The target is the Fe2OG dioxygenase domain of mouse procollagen-lysine,2-oxoglutarate 5-dioxygenase 2, an enzyme that hydroxylates lysines in collagen. The site was a largely hydrophobic patch of strands, together with nearby loops and the domain's N-terminal segment, and the binder was an antibody Fv.

Target sequence: KGFALLNFVVKYSPERQRSLRPHHDASTFTINIALNNVGEDFQGGGCKFLRYNCSIESPRKGWSFMHPGRLTHLHEGLPVKNGTRYIAVSFIDP

Starting Fv: VH: EVQLVQSGAEVKKPGSSVKVSCKASGGSFSDLFISWVRQAPGQGLEWMGVILVTLNGTNYAQKFQGRVTITADESTSTAYMELSSLRSEDTAVYYCARLDLKSQAFDYWGQGTLVTVSS VL: NFMLTQPHSVSESPGKTVTISCTRSSGSIDLTELQWYQQRPGSAPTTVIYEDDKRPSGVPDRFSGSIDSSSNSASLTISGLKTEDEADYYCQSYDNSIYQFVFGGGTKLTVL

The predicted pose of the binder on its target:
């Protein structure tokens, strides 16, 4: 069978979910796609990979990054200070 | 195994909103996907949307985009579906169901919640 | 996007075999997994086939699923029909191009 590609929109805001605790994804690989603009629509956000102490700041709308979902890539969603951040998250399982 | 328990039946007027809850218990919850599926009287099953509880990530059916909001509280393993601007055509039994990512199947279903929309 | 088309109703006598079809309208039925659900009146659906042809624990082996790529269709086959098999049956798949779950229209099985 071909790969199942589930795609989700995640919303971060100070009123609801401003950040996300450290976690692994159920995917083999995860794609994170920015749906709106840091600096214009929100401030802050981003993704931190705890094992490597490495962070990706919120990229501009339309930019994406891909990472392994399990084991070595424990990660967290960094806090949104104001406004609302929207991202698309795609789970890929070959 | 996983059990899904939904909130009780509701009677609503047109133009109002309804919010149905679905509490998951049992099993391992590294990633929990809860989907909502409705069935109007005498009709088939209609998928409304899904939430990944740990990320609060959502994917809605195109038909319901703009009227449905699915949320979750990870600490209680509870998902919620809110449908706004209710019409008589929204009278249906609303089910929550767990999505198994690998099989793409809904493997556990709640008991259903009847929502009746009438004047 | 695609639709899954099922016959509205099928009937057969106890002890016989019935086949319920599920045809995908566009794109290959082989692209994603296909499921079958049984729904008795007043009850939530339950899975009888997942991943095209696998049975959950507790589902009798007289229930089987298959895919026919040439007709772009799936089949649920129930042999040794029993009166308790009288129910509505739904196929379900996933549209990978628009990230939407799709149910067939449902088939009422009558055991006469």
């Amino acid at each position: 069978k071909g790969f199942a590609l589930l795609n989700f929109v995640v919303k971060y805001s100070p009123e609801r979910q401003r950040s996300l605790r450290p976690h692994h994804d159920a995917s083999t690989f995860t794609i994170n796609i920015a749906l709106n603009n840091v600096g214009e629509d929100f401030q802050g956000g981003g993704c931190k990979f705890l094992r490597y102490n490495c962070s990706i700041e919120s990229p501009r709308k339309g930019w994406s990054f891909m990472h392994p979902g399990r084991l070595t890539h424990l990660h967290e969603g960094l806090p949104v200070k104001n406004g609302t951040r929207y991202i698309a998250v795609s789970f890929i399982d070959p | 195994e996983v059990q899904l328990v939904q909130s009780g039946a509701e009677v609503k007027k047109p133009g109002s909103s309804v919010k149905v809850s679905c509490k998951a218990s049992g099993g391992s919850f590294s990633d929990l996907f809860i989907s909502w599926v409705r069935q109007a009287p005498g009709q088939g099953l209609e998928w409304m949307g899904v939430i990944l509880v740990t990320l609060n990530g959502t994917n809605y059916a195109q038909k319901f985009q703009g009227r449905v909001t699915i949320t979750a509280d990870e600490s209680t393993s509870t998902a919620y579906m809110e449908l706004s601007s209710l019409r008589s055509e929204d009278t249906a039994v609303y089910y929550c169901a767990r999505l198994d990512l690998k099989s793409q199947a809904f493997d556990y279903w709640g008991q259903g919640t009847l929502v009746t929309v009438s004047s | 996007n695609f639709m899954l088309t099922q016959p509205h109703s099928v009937s057969e006598s106890p002890g016989k075999t019935v086949t319920i079809s599920c045809t995908r309208s566009s794109g290959s039925i082989d692209l994603t997994e296909l499921q079958w659900y049984q729904q008795r009146p007043g009850s939530a659906p339950t899975t009888v086939i997942y991943e095209d042809d696998k049975r959950p624990s507790g589902v009798p082996d007289r229930f089987s699923g298959s895919i026919d790529s040439s007709s772009n269709s799936a089949s649920l086959t129930i042999s040794g029909l029993k009166t308790e098999d009288e129910a509505d049956y739904y196929c379900q798949s996933y549209d990978n191009s628009i990230y939407q779950f799709v149910f067939g229209g449902g088939t009422k099985l009558t055991v006469l």

Nothing here was measured in the lab: the structures and binding effects are all computational predictions. Numbering runs sequentially along each chain and follows no antibody scheme.

At the start, heavy Phe33 and Leu52 lay against target Phe8 and Phe91, with heavy Leu55 nearby against target Leu20, His23 and Phe91. The light chain covered the target's N-terminal stretch, from Lys1 to Asn7. Each mutant was built on and compared with the best design so far, called the template.

Heavy D31F was predicted to weaken binding. Asp31, in CDR-H1, had rested against target Ala26 and hydrogen-bonded to its backbone. A phenyl ring cannot make that bond, which may explain the drop, but the mutant could not be modelled reliably enough to tell.

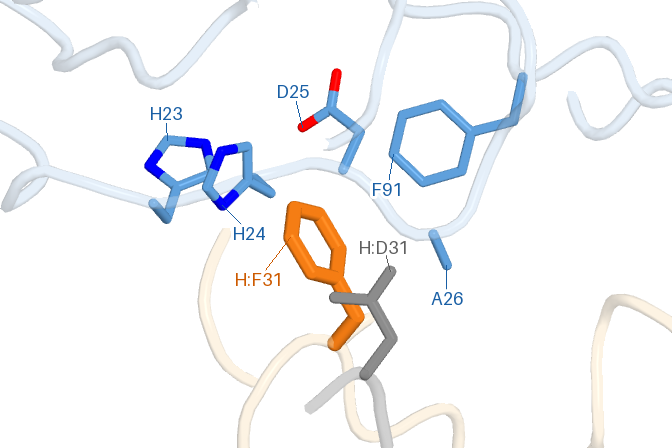
Heavy D31F near target His24, Asp25 and Ala26, with the old side chain in gray, the new one in orange and target residues in blue. In every panel, a dashed line is a polar contact in that particular model; some don't hold up in repeat predictions, and the text doesn't count them.

With heavy G57F, computed binding went down. Gly57, in CDR-H2, only grazed the target strand at Phe8, Val9 and Val10, and the phenylalanine had no dependable placement. Since neighboring heavy Thr58 paired backbone to backbone with target Val9, a bulky side chain here might have pushed the two chains apart.

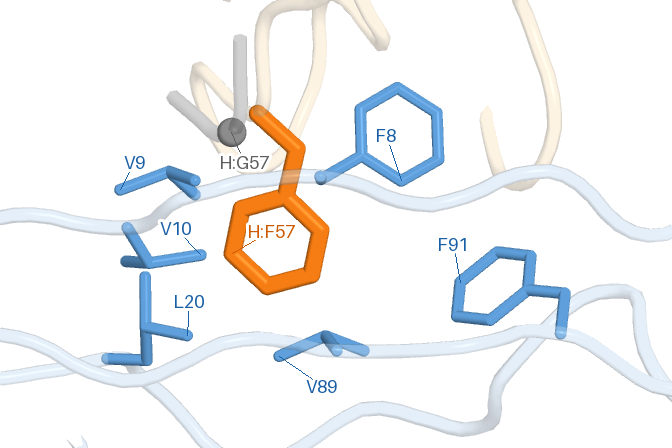
Heavy G57F beside target Phe8, Val9 and Val10.

Heavy D31N was predicted to be neutral, so the template stayed as it was. The asparagine touched target Asp25 and Ala26, and its hydrogen bond went to the backbone of target His24 instead of Ala26. Set beside the phenylalanine result, this suggested that a small polar side chain suited the spot, charged or not.

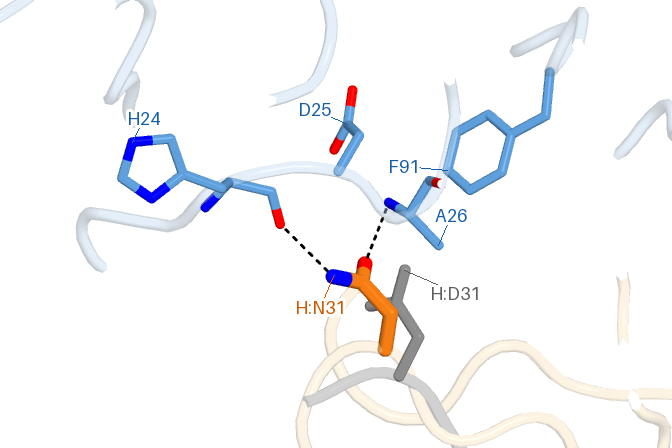
Heavy D31N next to target His24, Asp25 and Ala26.

The double mutant heavy G57F + light E33I was predicted to be deleterious. Light Glu33, in CDR-L1, had lain against target Lys1, so isoleucine removed a negative charge near a positive one. No trustworthy pose emerged, and because G57F had already fared worse alone, the light-chain swap's own effect remained unknown.

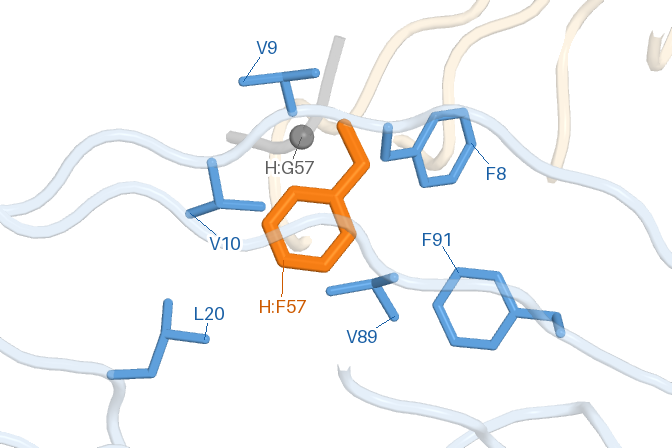
The heavy G57F swap of the double mutant, near target Phe8, Val9 and Val10.

For heavy L55I + light L31D, computed binding went up sharply, and both swaps entered the template. Heavy Ile55 kept the leucine's contacts with target Leu20 and His23 and added Val10 and Val89, while giving up target Phe91 and a backbone hydrogen bond to Gln17. Packing also lapsed between heavy Asp31 and target Ala26, and between heavy Phe33 and target Phe91.

Light residue 31 only brushed target Lys1 and Gly2, before and after. The β-branched isoleucine may have fitted the hydrophobic strands better, and the aspartate may have offered a helpful charge near the lysine. Neither swap was tested alone, so the credit belongs to the pair.

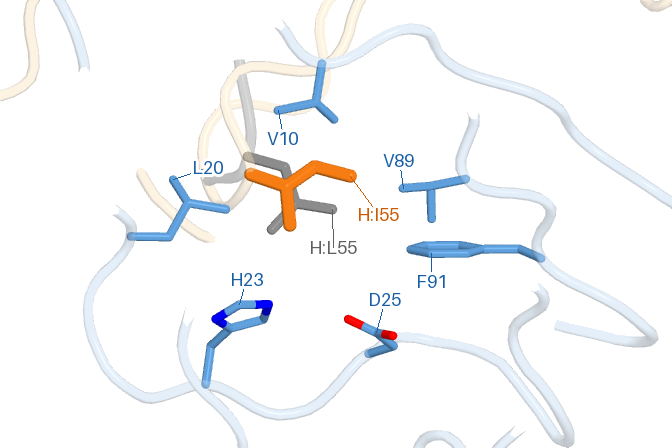
Heavy L55I among target Val10, Leu20, His23, Val89 and Phe91.

On this template, heavy G57Y was predicted to weaken binding greatly. Where glycine had skimmed target Phe8 through Val10, tyrosine could not be placed with confidence. As with phenylalanine, a lack of room was a plausible cause.

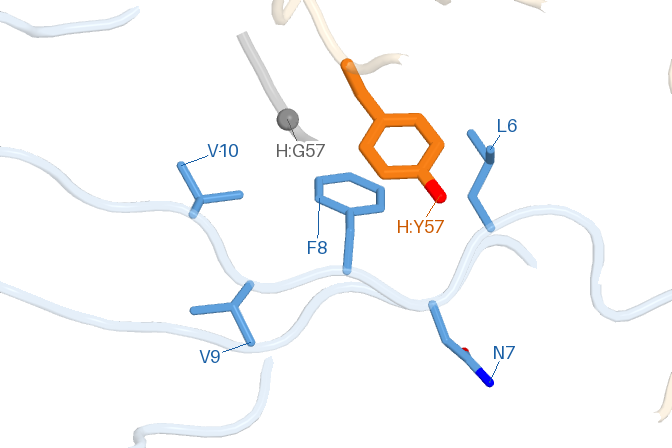
Heavy G57Y along the target strand from Leu6 to Val10.

Light N96L lowered computed binding. In the template, this CDR-L3 asparagine sat against target Ala4, whereas leucine hardly reached target Leu5. New contacts from heavy Phe33 to target Ala26 and Phe91, and from heavy Leu101 to target Ala26, did not compensate. In the starting design the asparagine had hydrogen-bonded to the backbone of target Phe3 and Leu5, so a polar amide probably suited this stretch better than a hydrocarbon.

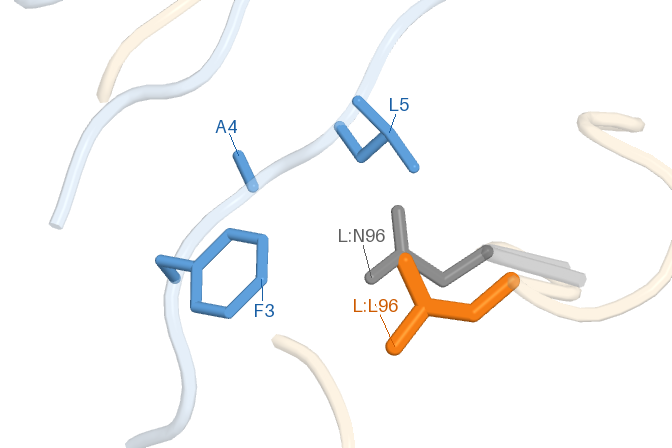
Light N96L beside target Phe3, Ala4 and Leu5.

Heavy N59H left computed binding about the same and was not kept. The CDR-H2 asparagine had made only glancing contact with target Asn7, while histidine leaned on that residue and hydrogen-bonded to its backbone. An added hydrogen bond need not pay off, perhaps because both partners must first give up bonds to water.

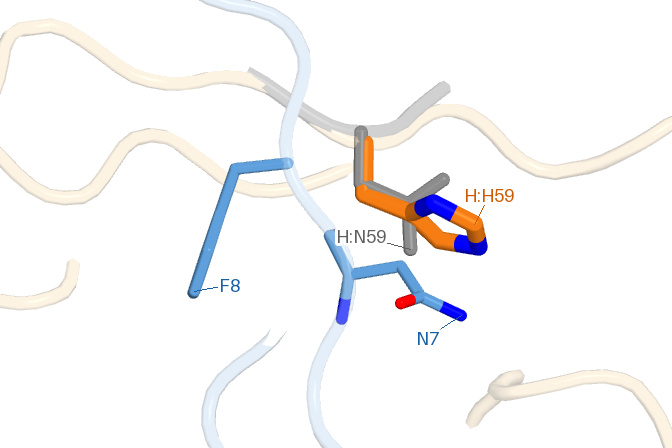
Heavy N59H near target Asn7 and Phe8.

Heavy I55V + G57D was predicted to be strongly deleterious, and its bound arrangement was uncertain. Valine shortened the side chain that had reached target Val10, Leu20, His23 and Val89, while aspartate put bulk and charge beside a hydrophobic strand. Either swap, or both, could have been responsible.

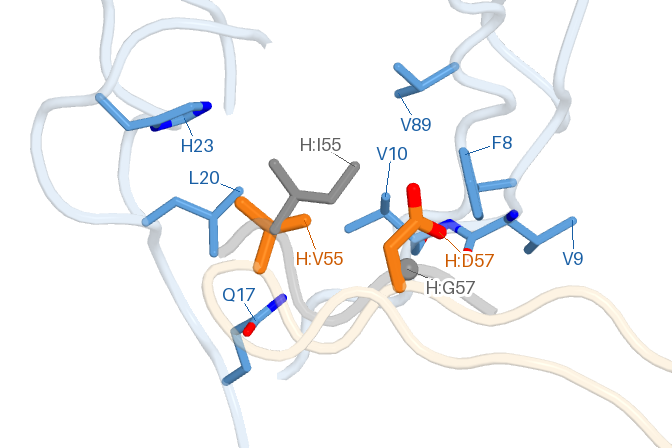
Heavy I55V + G57D laid onto the template's pose, near target Phe8, Val10, Leu20 and Val89.

When heavy G57F was tried on the current template, computed binding fell steeply. Once again, the glycine's light touch on target Phe8 through Val10 gave way to a model too uncertain to read. Every mutant that replaced this glycine had fared worse, consistent with either a tight space or a backbone shape that only glycine adopts easily.

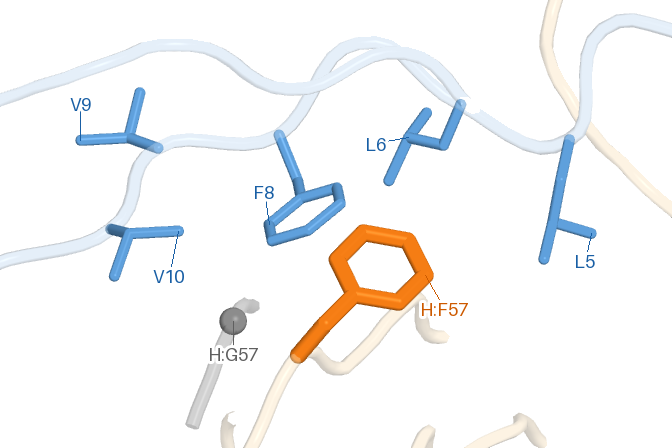
Heavy G57F with target Leu5, Leu6, Phe8, Val9 and Val10.

Heavy L101P was predicted to strengthen binding greatly and was carried forward. Leu101, in CDR-H3, had packed against target Leu6, while proline merely skirted target Leu6, Ala26 and Pro94. The added contacts appeared elsewhere, as heavy Phe33 settled onto target Ala26 and Phe91. Proline may have stiffened the loop in a useful shape or left room for that ring, so the benefit was probably indirect.

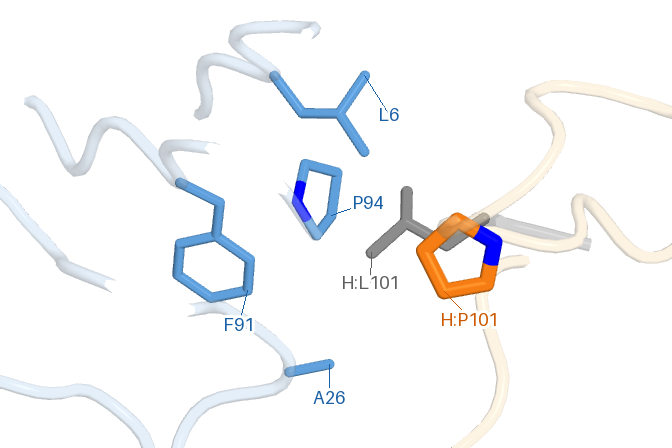
Heavy L101P near target Leu6, Ala26, Phe91 and Pro94.

Light Y99L came out neutral for predicted binding, and the template kept its tyrosine. Both side chains at this CDR-L3 position lay against target Leu5 and Asn7, suggesting that the aromatic ring and hydroxyl were dispensable. The mutant also gained a hydrogen bond from heavy Asn59 to the target Asn7 backbone and a contact between light Thr32 and target Ala4, with no net benefit.

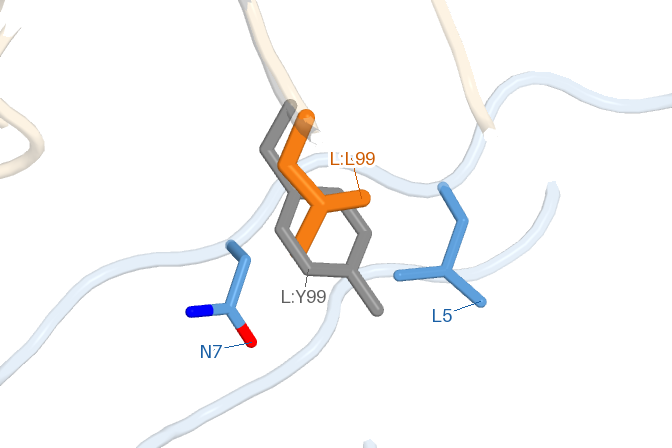
Light Y99L beside target Leu5 and Asn7.

With heavy T58A, computed binding dropped a long way. The backbone hydrogen bond to target Val9 was present with either residue, so the contacts did not explain the loss. One possibility is that threonine, which favors extended conformations more than alanine does, helped hold CDR-H2 in shape for that pairing.

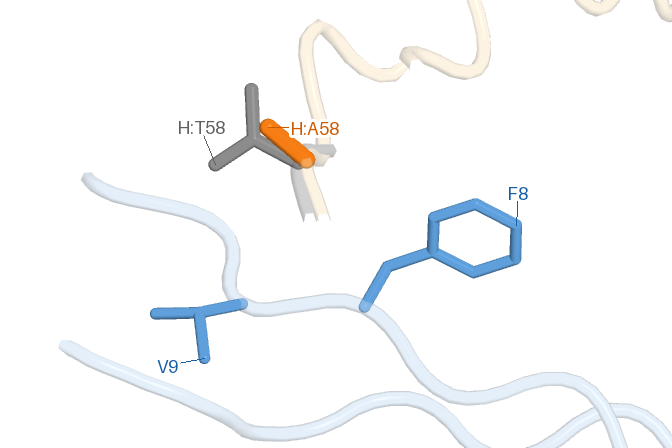
Heavy T58A next to target Phe8 and Val9.

Heavy L52A was predicted to be beneficial, and this mutant became the template. The CDR-H2 leucine had touched target Phe8 and Phe91, and alanine retained only Phe8. However, heavy Ile55 now reached both rings, and light Asp30 gained a backbone hydrogen bond to target Lys1. Trimming one side chain apparently let a neighbor seat more fully on the hydrophobic patch.

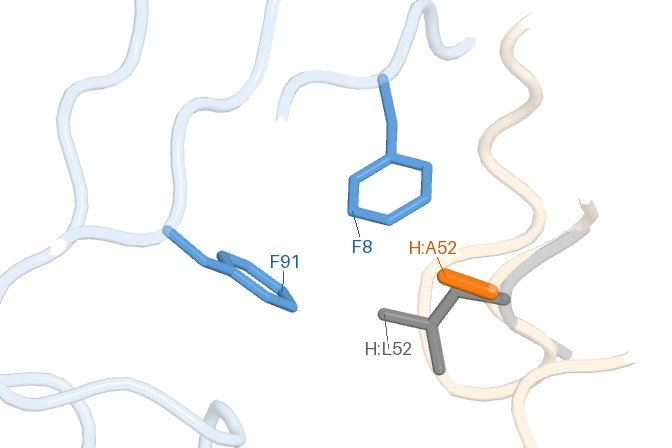
Heavy L52A facing target Phe8 and Phe91.

Light Y94I sent computed binding down. The CDR-L3 tyrosine had covered target Leu5 and Leu6 and hydrogen-bonded to the Leu5 backbone, whereas isoleucine made no lasting contact. Light Asn96 also lost its packing on target Ala4 and its bond to Leu5. Heavy Asn59, Leu99 and Gln104 picked up contacts along the same strand, but these seemingly could not replace the tyrosine's reach and hydroxyl.

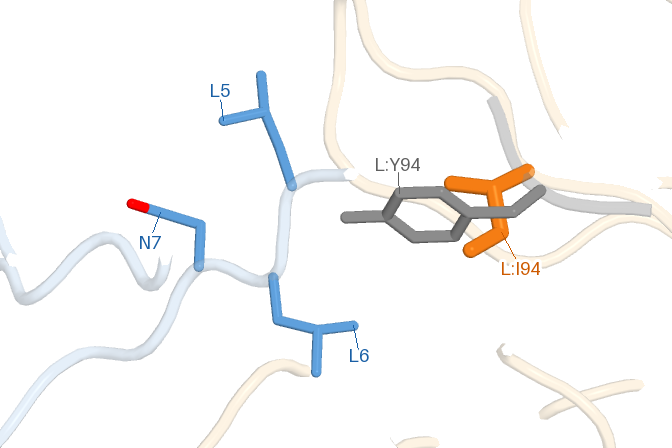
Light Y94I alongside target Leu5, Leu6 and Asn7.

Heavy I55G was predicted to weaken binding severely. Isoleucine had nestled among target Phe8, Val10, Leu20, His23, Val89 and Phe91, and glycine offered only a backbone hydrogen bond to target Gln17. Elsewhere, heavy Val50 met target Phe8, and light Asp30 traded its backbone bond to target Lys1 for a salt bridge. Light Glu33 and Asn96 lost their packing on target Lys1 and Ala4, respectively. The emptied hydrophobic pocket was the likeliest cause of the drop.

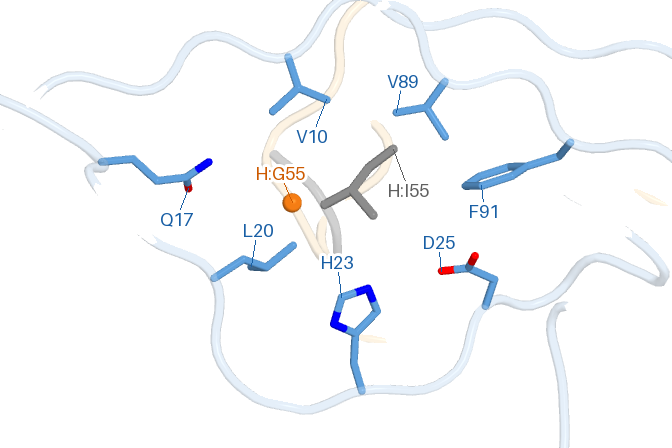
Heavy I55G among target Val10, Gln17, Leu20, His23, Val89 and Phe91.

The best design in the series carried heavy L52A + L55I + L101P together with light L31D. Its computed binding was far above that of the start, and its interface was modelled with confidence.

Final Fv: VH: EVQLVQSGAEVKKPGSSVKVSCKASGGSFSDLFISWVRQAPGQGLEWMGVIAVTINGTNYAQKFQGRVTITADESTSTAYMELSSLRSEDTAVYYCARLDPKSQAFDYWGQGTLVTVSS VL: NFMLTQPHSVSESPGKTVTISCTRSSGSIDDTELQWYQQRPGSAPTTVIYEDDKRPSGVPDRFSGSIDSSSNSASLTISGLKTEDEADYYCQSYDNSIYQFVFGGGTKLTVL

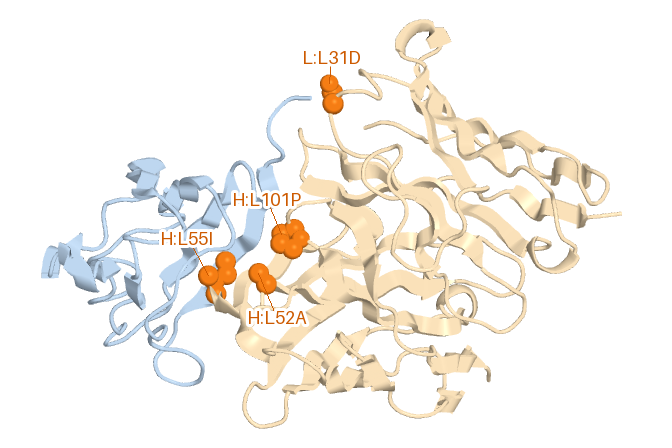
The whole final complex, with the target in pale blue, the binder in pale orange and the side chains that differ from the start as orange spheres.

For this target, the predictions favored a closely fitted hydrophobic center: isoleucine at heavy 55 in the pocket around target Val10, Leu20 and Val89, and heavy Phe33 across target Phe8, Ala26 and Phe91. Compact residues nearby, alanine at heavy 52 and proline at heavy 101, did better than leucines that made more direct contact themselves. Along the target strand, glycine was preferred at heavy 57 and threonine at heavy 58.

Around that center, the favored design used polar groups. Light Tyr94 and Asn96 hydrogen-bonded to the target's N-terminal backbone, heavy Asn56 bonded to target Gln17, and heavy Glu74 and light Asp52 formed salt bridges with target Arg21 and Lys1, although those last three binder positions were never varied. Asparagine at heavy 31, histidine at heavy 59 and leucine at light 99 were tolerated. The predictions argued against adding bulk at heavy 57, cutting back the side chains at heavy 55 or 58, and putting purely hydrophobic residues at heavy 31, light 94 or light 96.